# A minibinder against an N-acetyltransferase domain

A tryptophan on one of the target's helices marked this site, with a second tryptophan about a turn away and a mixture of polar and nonpolar residues on the neighboring strands and loops. The target was an N-acetyltransferase domain-containing protein, and the binder was a 64-residue minibinder.

Target sequence: MLPTYDAVMVPPSTARLRFRQMTEDDLDVMADLLGDPRVMEFYPSPKTREAARAWIEWNEANYAAHGYGLWIVEDHNNTFIGDCGLTWQQVCGRRELEVGYHVRTELQGRGLATEAAAACRDHARSIGVEHLVAIIHPENVRSQRVAVKIGLSLEAEDSTGGMRRLVYGGNL

Starting binder: MSPIERLKQRIIDLFIRLISEGKIDSLEDLMKFAKEVNKKINDDKFPEFYEQLMNMFFRHQIQN

A model of the two together, with the target as the first chain:
């Protein structure tokens, strides 16, 4: 009876950006994004096309289960920018909602990740989320700056599995 | 923590380490790991725990 979250509940458009759900039609742009070593600088390796397909399917499952996930981010001319959104994560022994963001290399340095992440933060607030985190590699200064610009502050470090990450967080 | 929660935490530590070592690097690897975990935990909250492993898999594949 009720529609799932697949068509209705994305963050509102911003001055430069709009959001939509990922589908299998986005495989080429997502494979290019996640396969770019500059986007994936702090990751073990860029993702294969098969891994990008799994990423899309994971987010489709998130939309169905929660009404959110990582969304496609485009400008108002339908130019692909990257992805950004909200996923549940286990960190510091707790379940936390994380904002994640990836922007095409050619488009970085223009405040687009901050604009997208802020819209996702506001969306999380509007749907009743009380606390938001960003989980970030200690050397990823760019992503840390985005977290600070959207009002998150360093709350903790997580070293699960020997992998140190910074946990920025804030109440909404 | 309860005994089951301690076990889950040890499983999470192992899982993240295997991801970082490249021994879990595909959805197939995740599903094989999850199958073994299900045999050991065998409780009614395993679907919730599996979702946690899935989310961490995608998160830690990115952050390693």
């Amino acid at each position: 009876m009720l529609p799932t979250y697949d068509a209705v509940m994305v963050p509102p458009s911003t001055a430069r950006l709009r959001f939509r759900q990922m589908t299998e039609d986005d495989l080429d742009v997502m494979a290019d994004l996640l396969g770019d070593p500059r986007v994936m600088e702090f990751y073990p390796s860029p993702k294969t096309r098969e891994a990008a397909r799994a990423w899309i399917e994971w987010n489709e499952a998130n939309y169905a289960a929660h009404g959110y996930g990582l969304w496609i981010v485009e400008d108002h001319n339908n130019t692909f920018i990257g992805d950004c959104g909200l996923t549940w994560q286990q960190v510091c022994g707790r379940r936390e909602l994380e904002v994640g963001y990836h922007v095409r290399t050619e488009l970085q340095g223009r405040g687009l990740a901050t604009e997208a992440a802020a819209a996702c933060r506001d969306h999380a607030r509007s749907i009743g989320v009380e606390h938001l985190v960003a989980i970030i590699h200690p050397e990823n200064v760019r992503s840390q700056r985005v977290a600070v610009k959207i009002g998150l502050s360093l709350e903790a470090e997580d070293s699960t599995g020997g992998m140190r990450r910074l946990v920025y967080g804030g109440n909404l | 923590m309860s005994p089951i929660e301690r076990l889950k935490q040890r499983i999470i530590d192992l899982f993240i380490r295997l991801i970082s070592e490249g021994k879990i690097d595909s959805l197939e690897d995740l599903m094989k790991f999850a199958k073994e975990v299900n045999k050991k935990i065998n409780d009614d909250k395993f679907p919730e725990f599996y979702e946690q492993l899935m989310n961490m898999f995608f998160r830690h594949q990115i952050q390693n």

All structures and outcomes here reflect how a predictive model saw the interface, and none came from an experiment.

The binder initially met the target through its first helix, third helix and short tail. Each step introduced mutations into the reference, meaning the best design up to that point, and was compared with it.

## Asp13Met/Glu51Gln

The binder's Asp13 grazed target Thr160 and Gly161, and its Glu51 hydrogen-bonded to target His66. Computed binding fell sharply with Asp13Met/Glu51Gln, and no reliable pose emerged. Each mutation removed a negative charge, and glutamine may have suited the histidine less well, but their effects could not be separated.

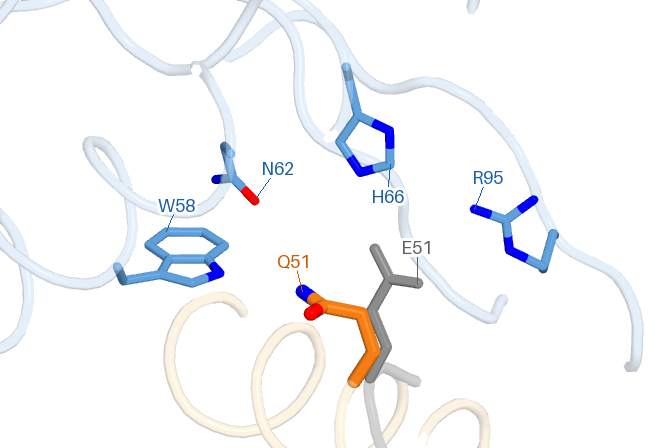
Glu51Gln near target Trp58, His66 and Arg95, with the old side chain gray, the new one orange and target residues blue. The close-ups each come from a single predicted structure, whose polar contacts are dashed; the discussion ignores those that don't recur across predictions.

## Asn55Phe/Asn64Ser

Binder Asn55 lay against target Trp58 and Trp88, hydrogen-bonding to the former and to the latter's backbone, while Asn64 only brushed target Tyr43. The variant was predicted to bind much more weakly, and its placement was uncertain. Phenylalanine cannot make those side-chain hydrogen bonds, so Asn55Phe was the likelier cause.

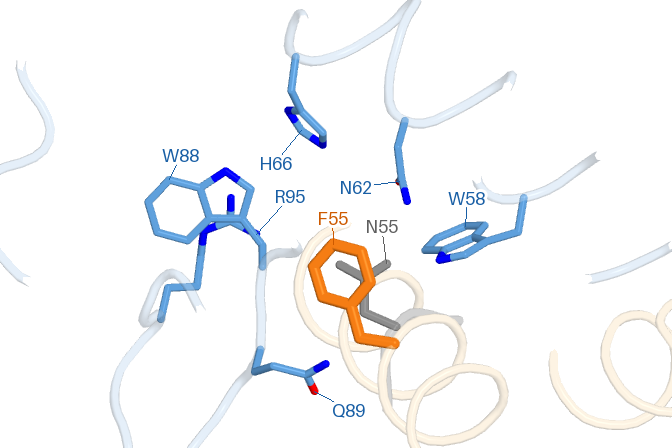
Asn55Phe beside target Trp58, Trp88 and Gln89.

## Gln9Glu/Phe58Ile/Arg59Lys

Binder Gln9 skimmed target Thr160, and Phe58 rested on target Ala54, Trp55 and Trp58. Binder Arg59 touched target Gln89, formed a salt bridge with Glu98 and hydrogen-bonded to the Ile135 backbone, close to the like-charged Arg165.

Together the mutations were predicted to destabilize the complex severely, leaving no dependable pose. Losing either the aromatic ring or arginine's broad hydrogen-bonding group could have contributed.

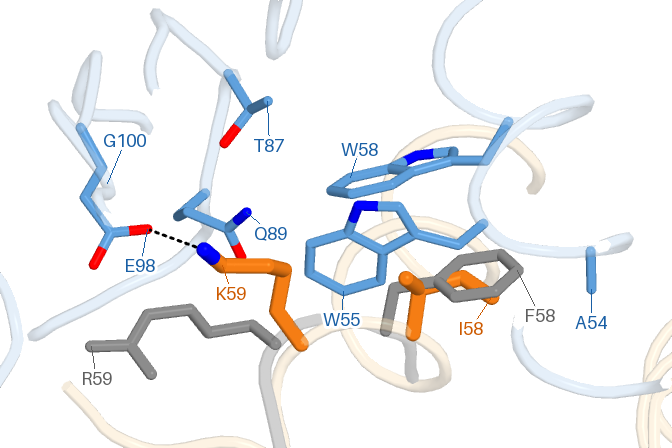
Arg59Lys and Phe58Ile with target Trp55, Trp58, Gln89 and Glu98.

## Asn55Ile/Gln61Tyr

Binder Asn55 hydrogen-bonded to target Trp58 and the Trp88 backbone, whereas Gln61 lightly touched target Tyr43 and Lys47. This pair was expected to reduce affinity greatly. The model found no convincing arrangement. Like phenylalanine, isoleucine lacks a polar group, which again suggested a need for hydrogen bonding at position 55.

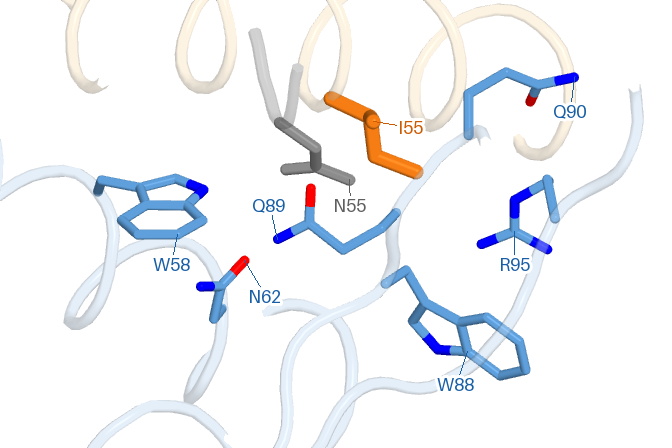
Asn55Ile near target Trp58, Trp88 and Gln90.

## Gln9Phe/Glu51Ala/Arg59Lys/His60Asn

Binder Gln9 grazed target Thr160, Glu51 bonded to target His66, and Arg59 paired with target Glu98. Binder His60 lay against target Met163 and Arg165, hydrogen-bonding to the arginine. Computed binding went down, and the pose was unresolved. Several polar contacts had been altered at once, so no single mutation could be blamed.

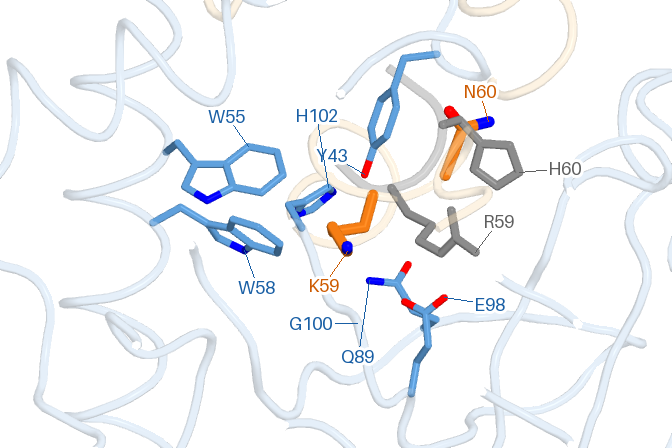
Arg59Lys and His60Asn with target Tyr43, Gln89 and Glu98.

## Glu51Asn/Phe58Trp/Arg59Phe/Asn64Arg

On the target, binder Glu51 contacted His66, Phe58 covered Trp55 and Trp58, Arg59 reached Glu98, and Asn64 brushed Tyr43. Far weaker binding was predicted for the variant, which had no trustworthy pose. Phenylalanine could not replace the salt bridge, and tryptophan may have been too bulky, though neither was tested alone.

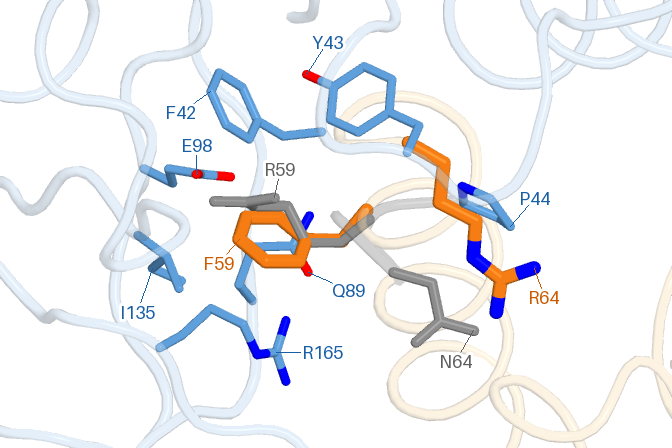
Asn64Arg and Arg59Phe, laid onto the earlier design's pose, with target Tyr43, Glu98 and Arg165.

## Gln9Tyr

Binder Gln9, in the first helix, had only marginal contact with target Thr160. Gln9Tyr left computed binding essentially unchanged and was not carried forward. The tyrosine touched target Gly93 and hydrogen-bonded to its backbone, and the backbone of binder Ile62 gained a bond to target Tyr43. Position 9 was probably too peripheral to matter much.

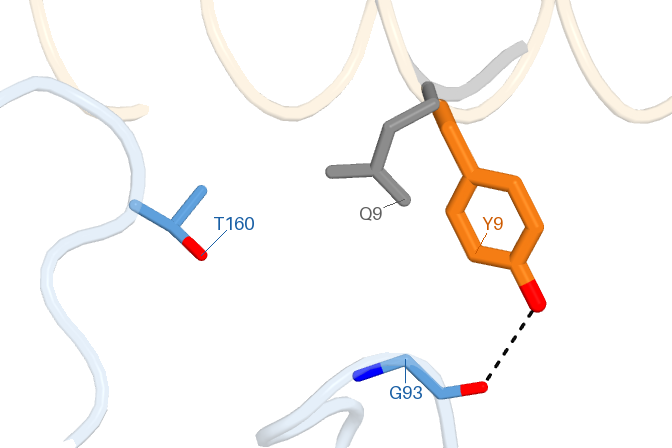
Gln9Tyr with target Gly93 and Thr160.

## Ile16Leu/Gln61Tyr

Binder Ile16 sat on the target loop carrying Thr160, Gly161 and Met163, and Gln61 skimmed target Tyr43 and Lys47. The variant was predicted to bind about as tightly as the reference, which stayed in place.

Leucine kept the loop contacts, and Tyr61 leaned on target Lys47 and bonded to it through its own backbone. Gains and losses elsewhere may have cancelled. The apparent tolerance of Gln61Tyr pointed to Asn55Ile as the cause of the earlier drop.

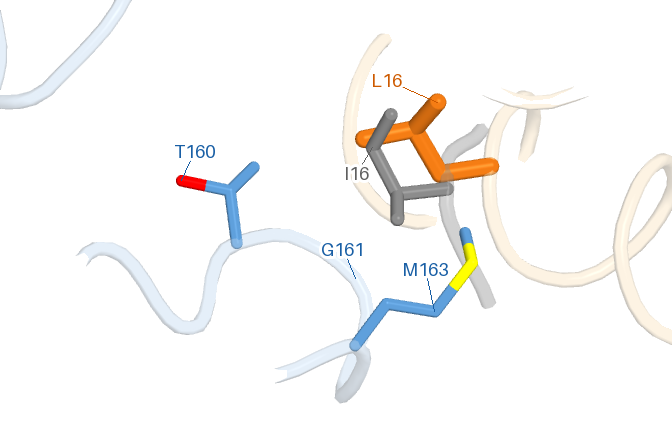
Ile16Leu against target Thr160, Gly161 and Met163.

## Ile12Met/Arg17Gln/Gln61Leu/Asn64Gly

These binder residues all touched the target lightly: Ile12 at Gln90 and Thr160, Arg17 at Gly161, Gln61 at Tyr43 and Lys47, and Asn64 at Tyr43. The combination was expected to reduce affinity, and the binder could not be placed reliably. Such faint original contacts did not explain the loss.

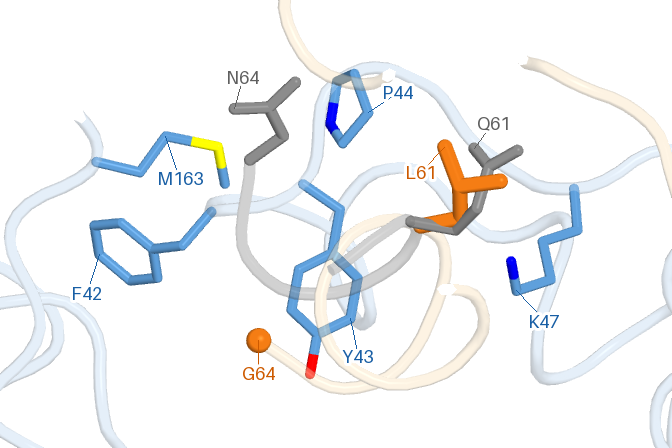
Asn64Gly and Gln61Leu, laid onto the earlier design's pose, near target Tyr43, Pro44 and Lys47.

## Gln52Tyr

Binder Gln52, in the third helix, just reached target Gln90. Gln52Tyr alone was predicted to destabilize the complex strongly, with no credible pose remaining. A rigid ring may not have fitted where the flexible amide did, although the contacts could not confirm this.

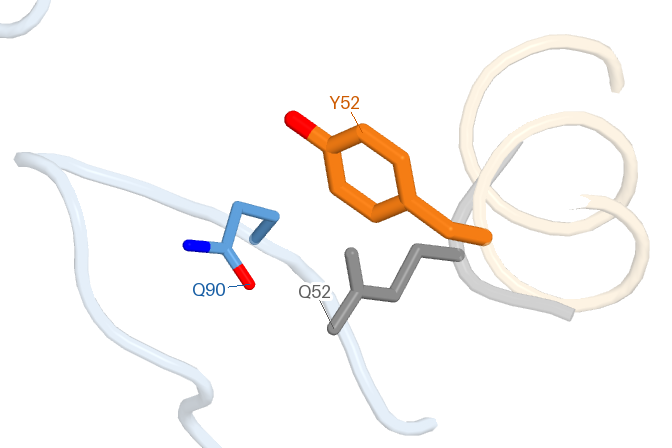
Gln52Tyr beside target Gln90.

## Ile62Phe

Binder Ile62, at the end of the third helix, nestled among target Met40, Tyr43, Lys47, Trp55 and His102. With Ile62Phe, computed binding went up, and the variant became the reference.

The ring kept target Lys47 and Trp55 and reached Leu34 and Ala51, while its backbone hydrogen-bonded to His102. It probably filled this largely nonpolar pocket more completely. Binder Gln63 also gained contacts with target Trp55 and Gln89, while His60 lost its hold on target Arg165.

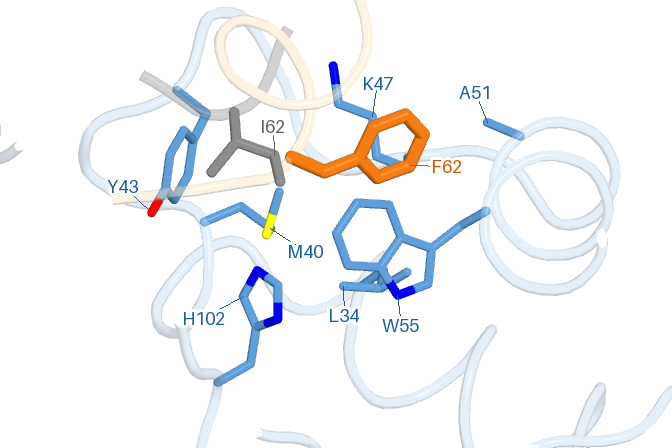
Ile62Phe among target Leu34, Lys47, Ala51, Trp55 and His102.

## Ile16Val/His60Val

Binder Ile16 rested on target Thr160, Gly161 and Met163, and His60 now lay only against Met163. The double mutant was predicted to bind more tightly and was carried forward.

Both valines kept those contacts. The backbone of binder Asn55 gained a hydrogen bond to target Gln89, though Arg59 lost its bond to the target's Ile135 backbone. Small nonpolar side chains may have suited the methionine, but neither mutation was isolated.

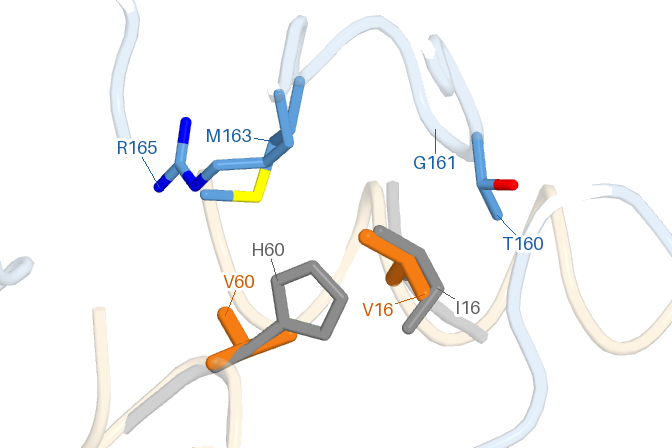
Ile16Val and His60Val with target Thr160, Gly161, Met163 and Arg165.

## Gln9Ala/Glu51Gly/Phe62Leu

In the reference, binder Gln9 had no lasting target contact, Glu51 grazed target His66, and Phe62 occupied the pocket by target Leu34 and Trp55. A large loss of affinity was expected from these mutations.

The binder shifted, leaving Leu62 out of the pocket and skimming target Tyr43, Ile135 and Ile136, while Ala9 and Gly51 held nothing steadily. Losing the ring was a plausible cause, though glycine could also have loosened the helix.

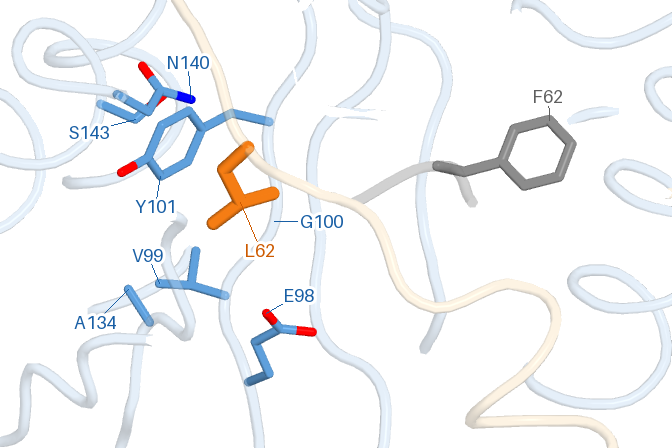
Phe62Leu, with the old binder laid onto the new pose, near target Glu98, Tyr101 and Ala134.

## Arg17Ile/Ser20Leu/Met54Leu/Gln63Lys

Binder Arg17, Ser20 and Met54 lay against target Gly161, Met163 and Trp58, respectively. In the tail, Gln63 touched target Trp55 and hydrogen-bonded to Thr87 and Gln89. This set was predicted to stabilize the complex and became the reference.

Ile17, Leu20 and Leu54 kept the same partners. Lys63 retained target Trp55 and Thr87 and traded the Gln89 bond for a salt bridge with Glu98. Either that charge pairing or better nonpolar packing could have helped.

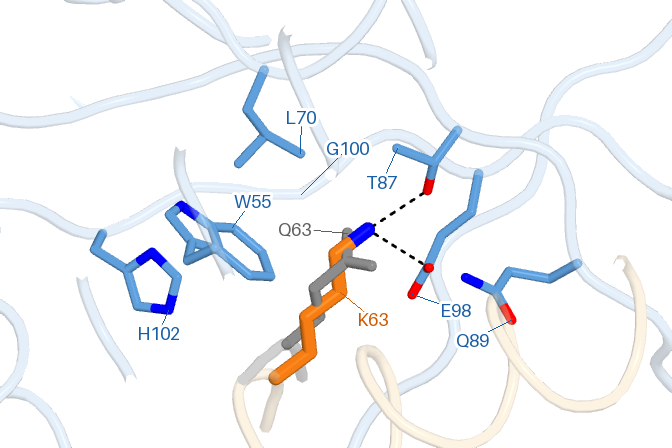
Gln63Lys with target Trp55, Thr87, Gln89 and Glu98.

## Gln61Glu

Binder Gln61 made glancing contact with target Met40, Tyr43 and Lys47. Gln61Glu was predicted to bind more weakly.

The pose moved, and the glutamate lay against target Phe42, Tyr43 and His137, hydrogen-bonding to Asn140 and the His137 backbone. Binder Val16 lost target Met163, and Ile17 lost Gly161. The new bonds apparently did not make up for the disturbance to the first helix.

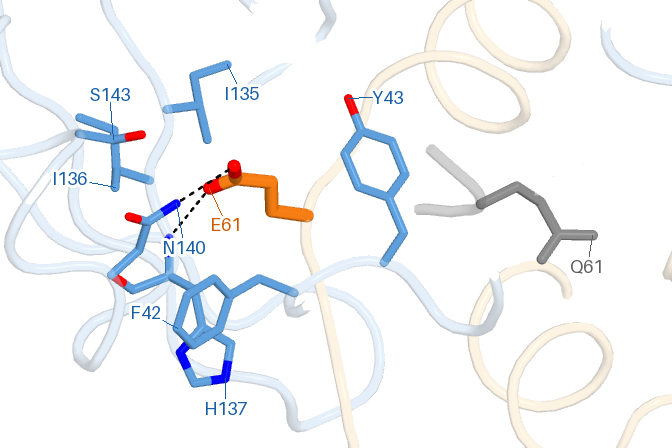
Gln61Glu, with the old binder laid onto the new pose, near target Phe42, Tyr43, His137 and Asn140.

## Leu20Glu/Glu51Met/Gln61Arg

Binder Leu20 leaned on target Met163, Glu51 hydrogen-bonded to target His66, and Gln61 brushed the target loop around Tyr43 and Lys47. Computed binding went down for this variant.

Glu20 put a charge against the methionine, and Met51 had no steady partner. Arg61 bonded to target Lys47 through its backbone but brought positive charges close together. Any of these could have been costly.

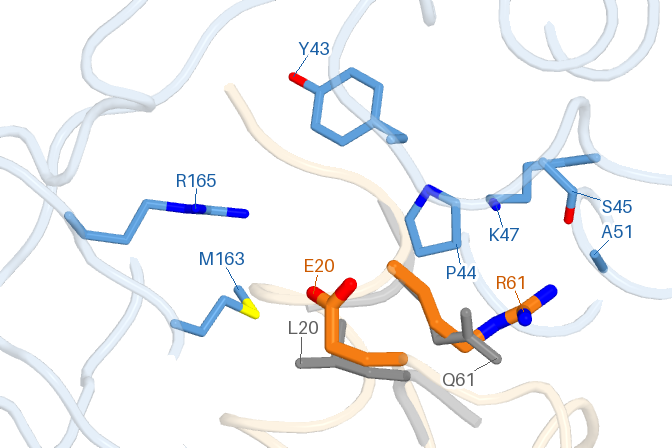
Gln61Arg and Leu20Glu with target Tyr43, Lys47 and Met163.

## Gln9Lys/Ile12Met/Leu30Phe

Binder Gln9 and Ile12 grazed target Thr160, while Leu30, in the second helix, had no persistent target contact. The mutations were expected to enhance affinity and were kept.

Met12 still only skimmed Thr160, Lys9 and Phe30 made no steady contact, and binder Leu27 lost touch with target Ala54. The contacts did not explain the gain, which may have come from packing within the binder.

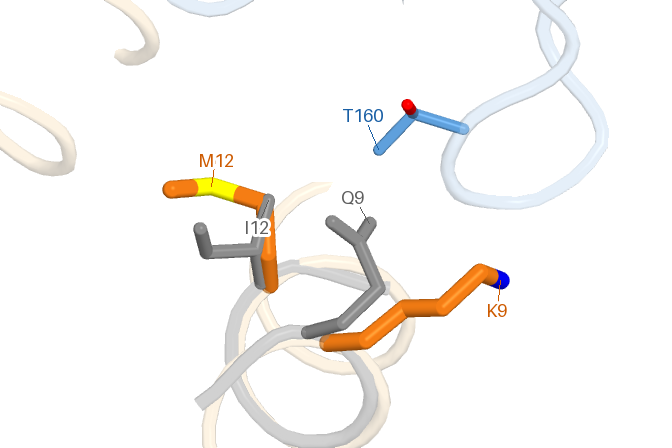
Ile12Met and Gln9Lys near target Thr160.

## The resulting design

The best design combined Ile62Phe, Ile16Val/His60Val, Arg17Ile/Ser20Leu/Met54Leu/Gln63Lys and Gln9Lys/Ile12Met/Leu30Phe. It was predicted to bind far more tightly than the starting binder, and its interface was modelled with confidence.

Final binder: MSPIERLKKRIMDLFVILILEGKIDSLEDFMKFAKEVNKKINDDKFPEFYEQLLNMFFRVQFKN

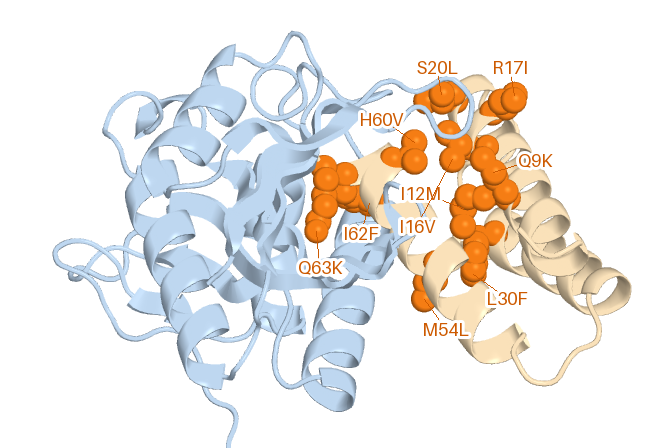
The whole final complex, with the target pale blue, the binder pale orange and side chains that differ from the start as orange spheres.

## What the predictions favored

The binder's third helix and tail carried most of the interface. The clearest preference was for phenylalanine at binder position 62, in the pocket of target Leu34, Lys47, Ala51 and Trp55. Binder Phe58 and Leu54 added nonpolar packing against target Trp58.

The favored designs surrounded this core with polar side chains: binder Asn55 for target Trp58 and the Trp88 backbone, Gln52 for Gln90, Glu51 for His66, Arg59 along Gln89 and Ile135, and Lys63 for Glu98. Nonpolar residues at binder positions 16, 17, 20 and 60 covered the target loop from Thr160 to Met163. Apart from Phe62 and Gln52, these preferences rested on mutations made in groups.

The predictions argued against tyrosine at binder position 52 and glutamate at 61. Less directly, they disfavored nonpolar residues at 55, arginine at 61, leucine at 62, glutamate at 20 and replacement of Glu51, Phe58 or Arg59. New contacts alone did not ensure tighter predicted binding, particularly when the binder shifted to make them.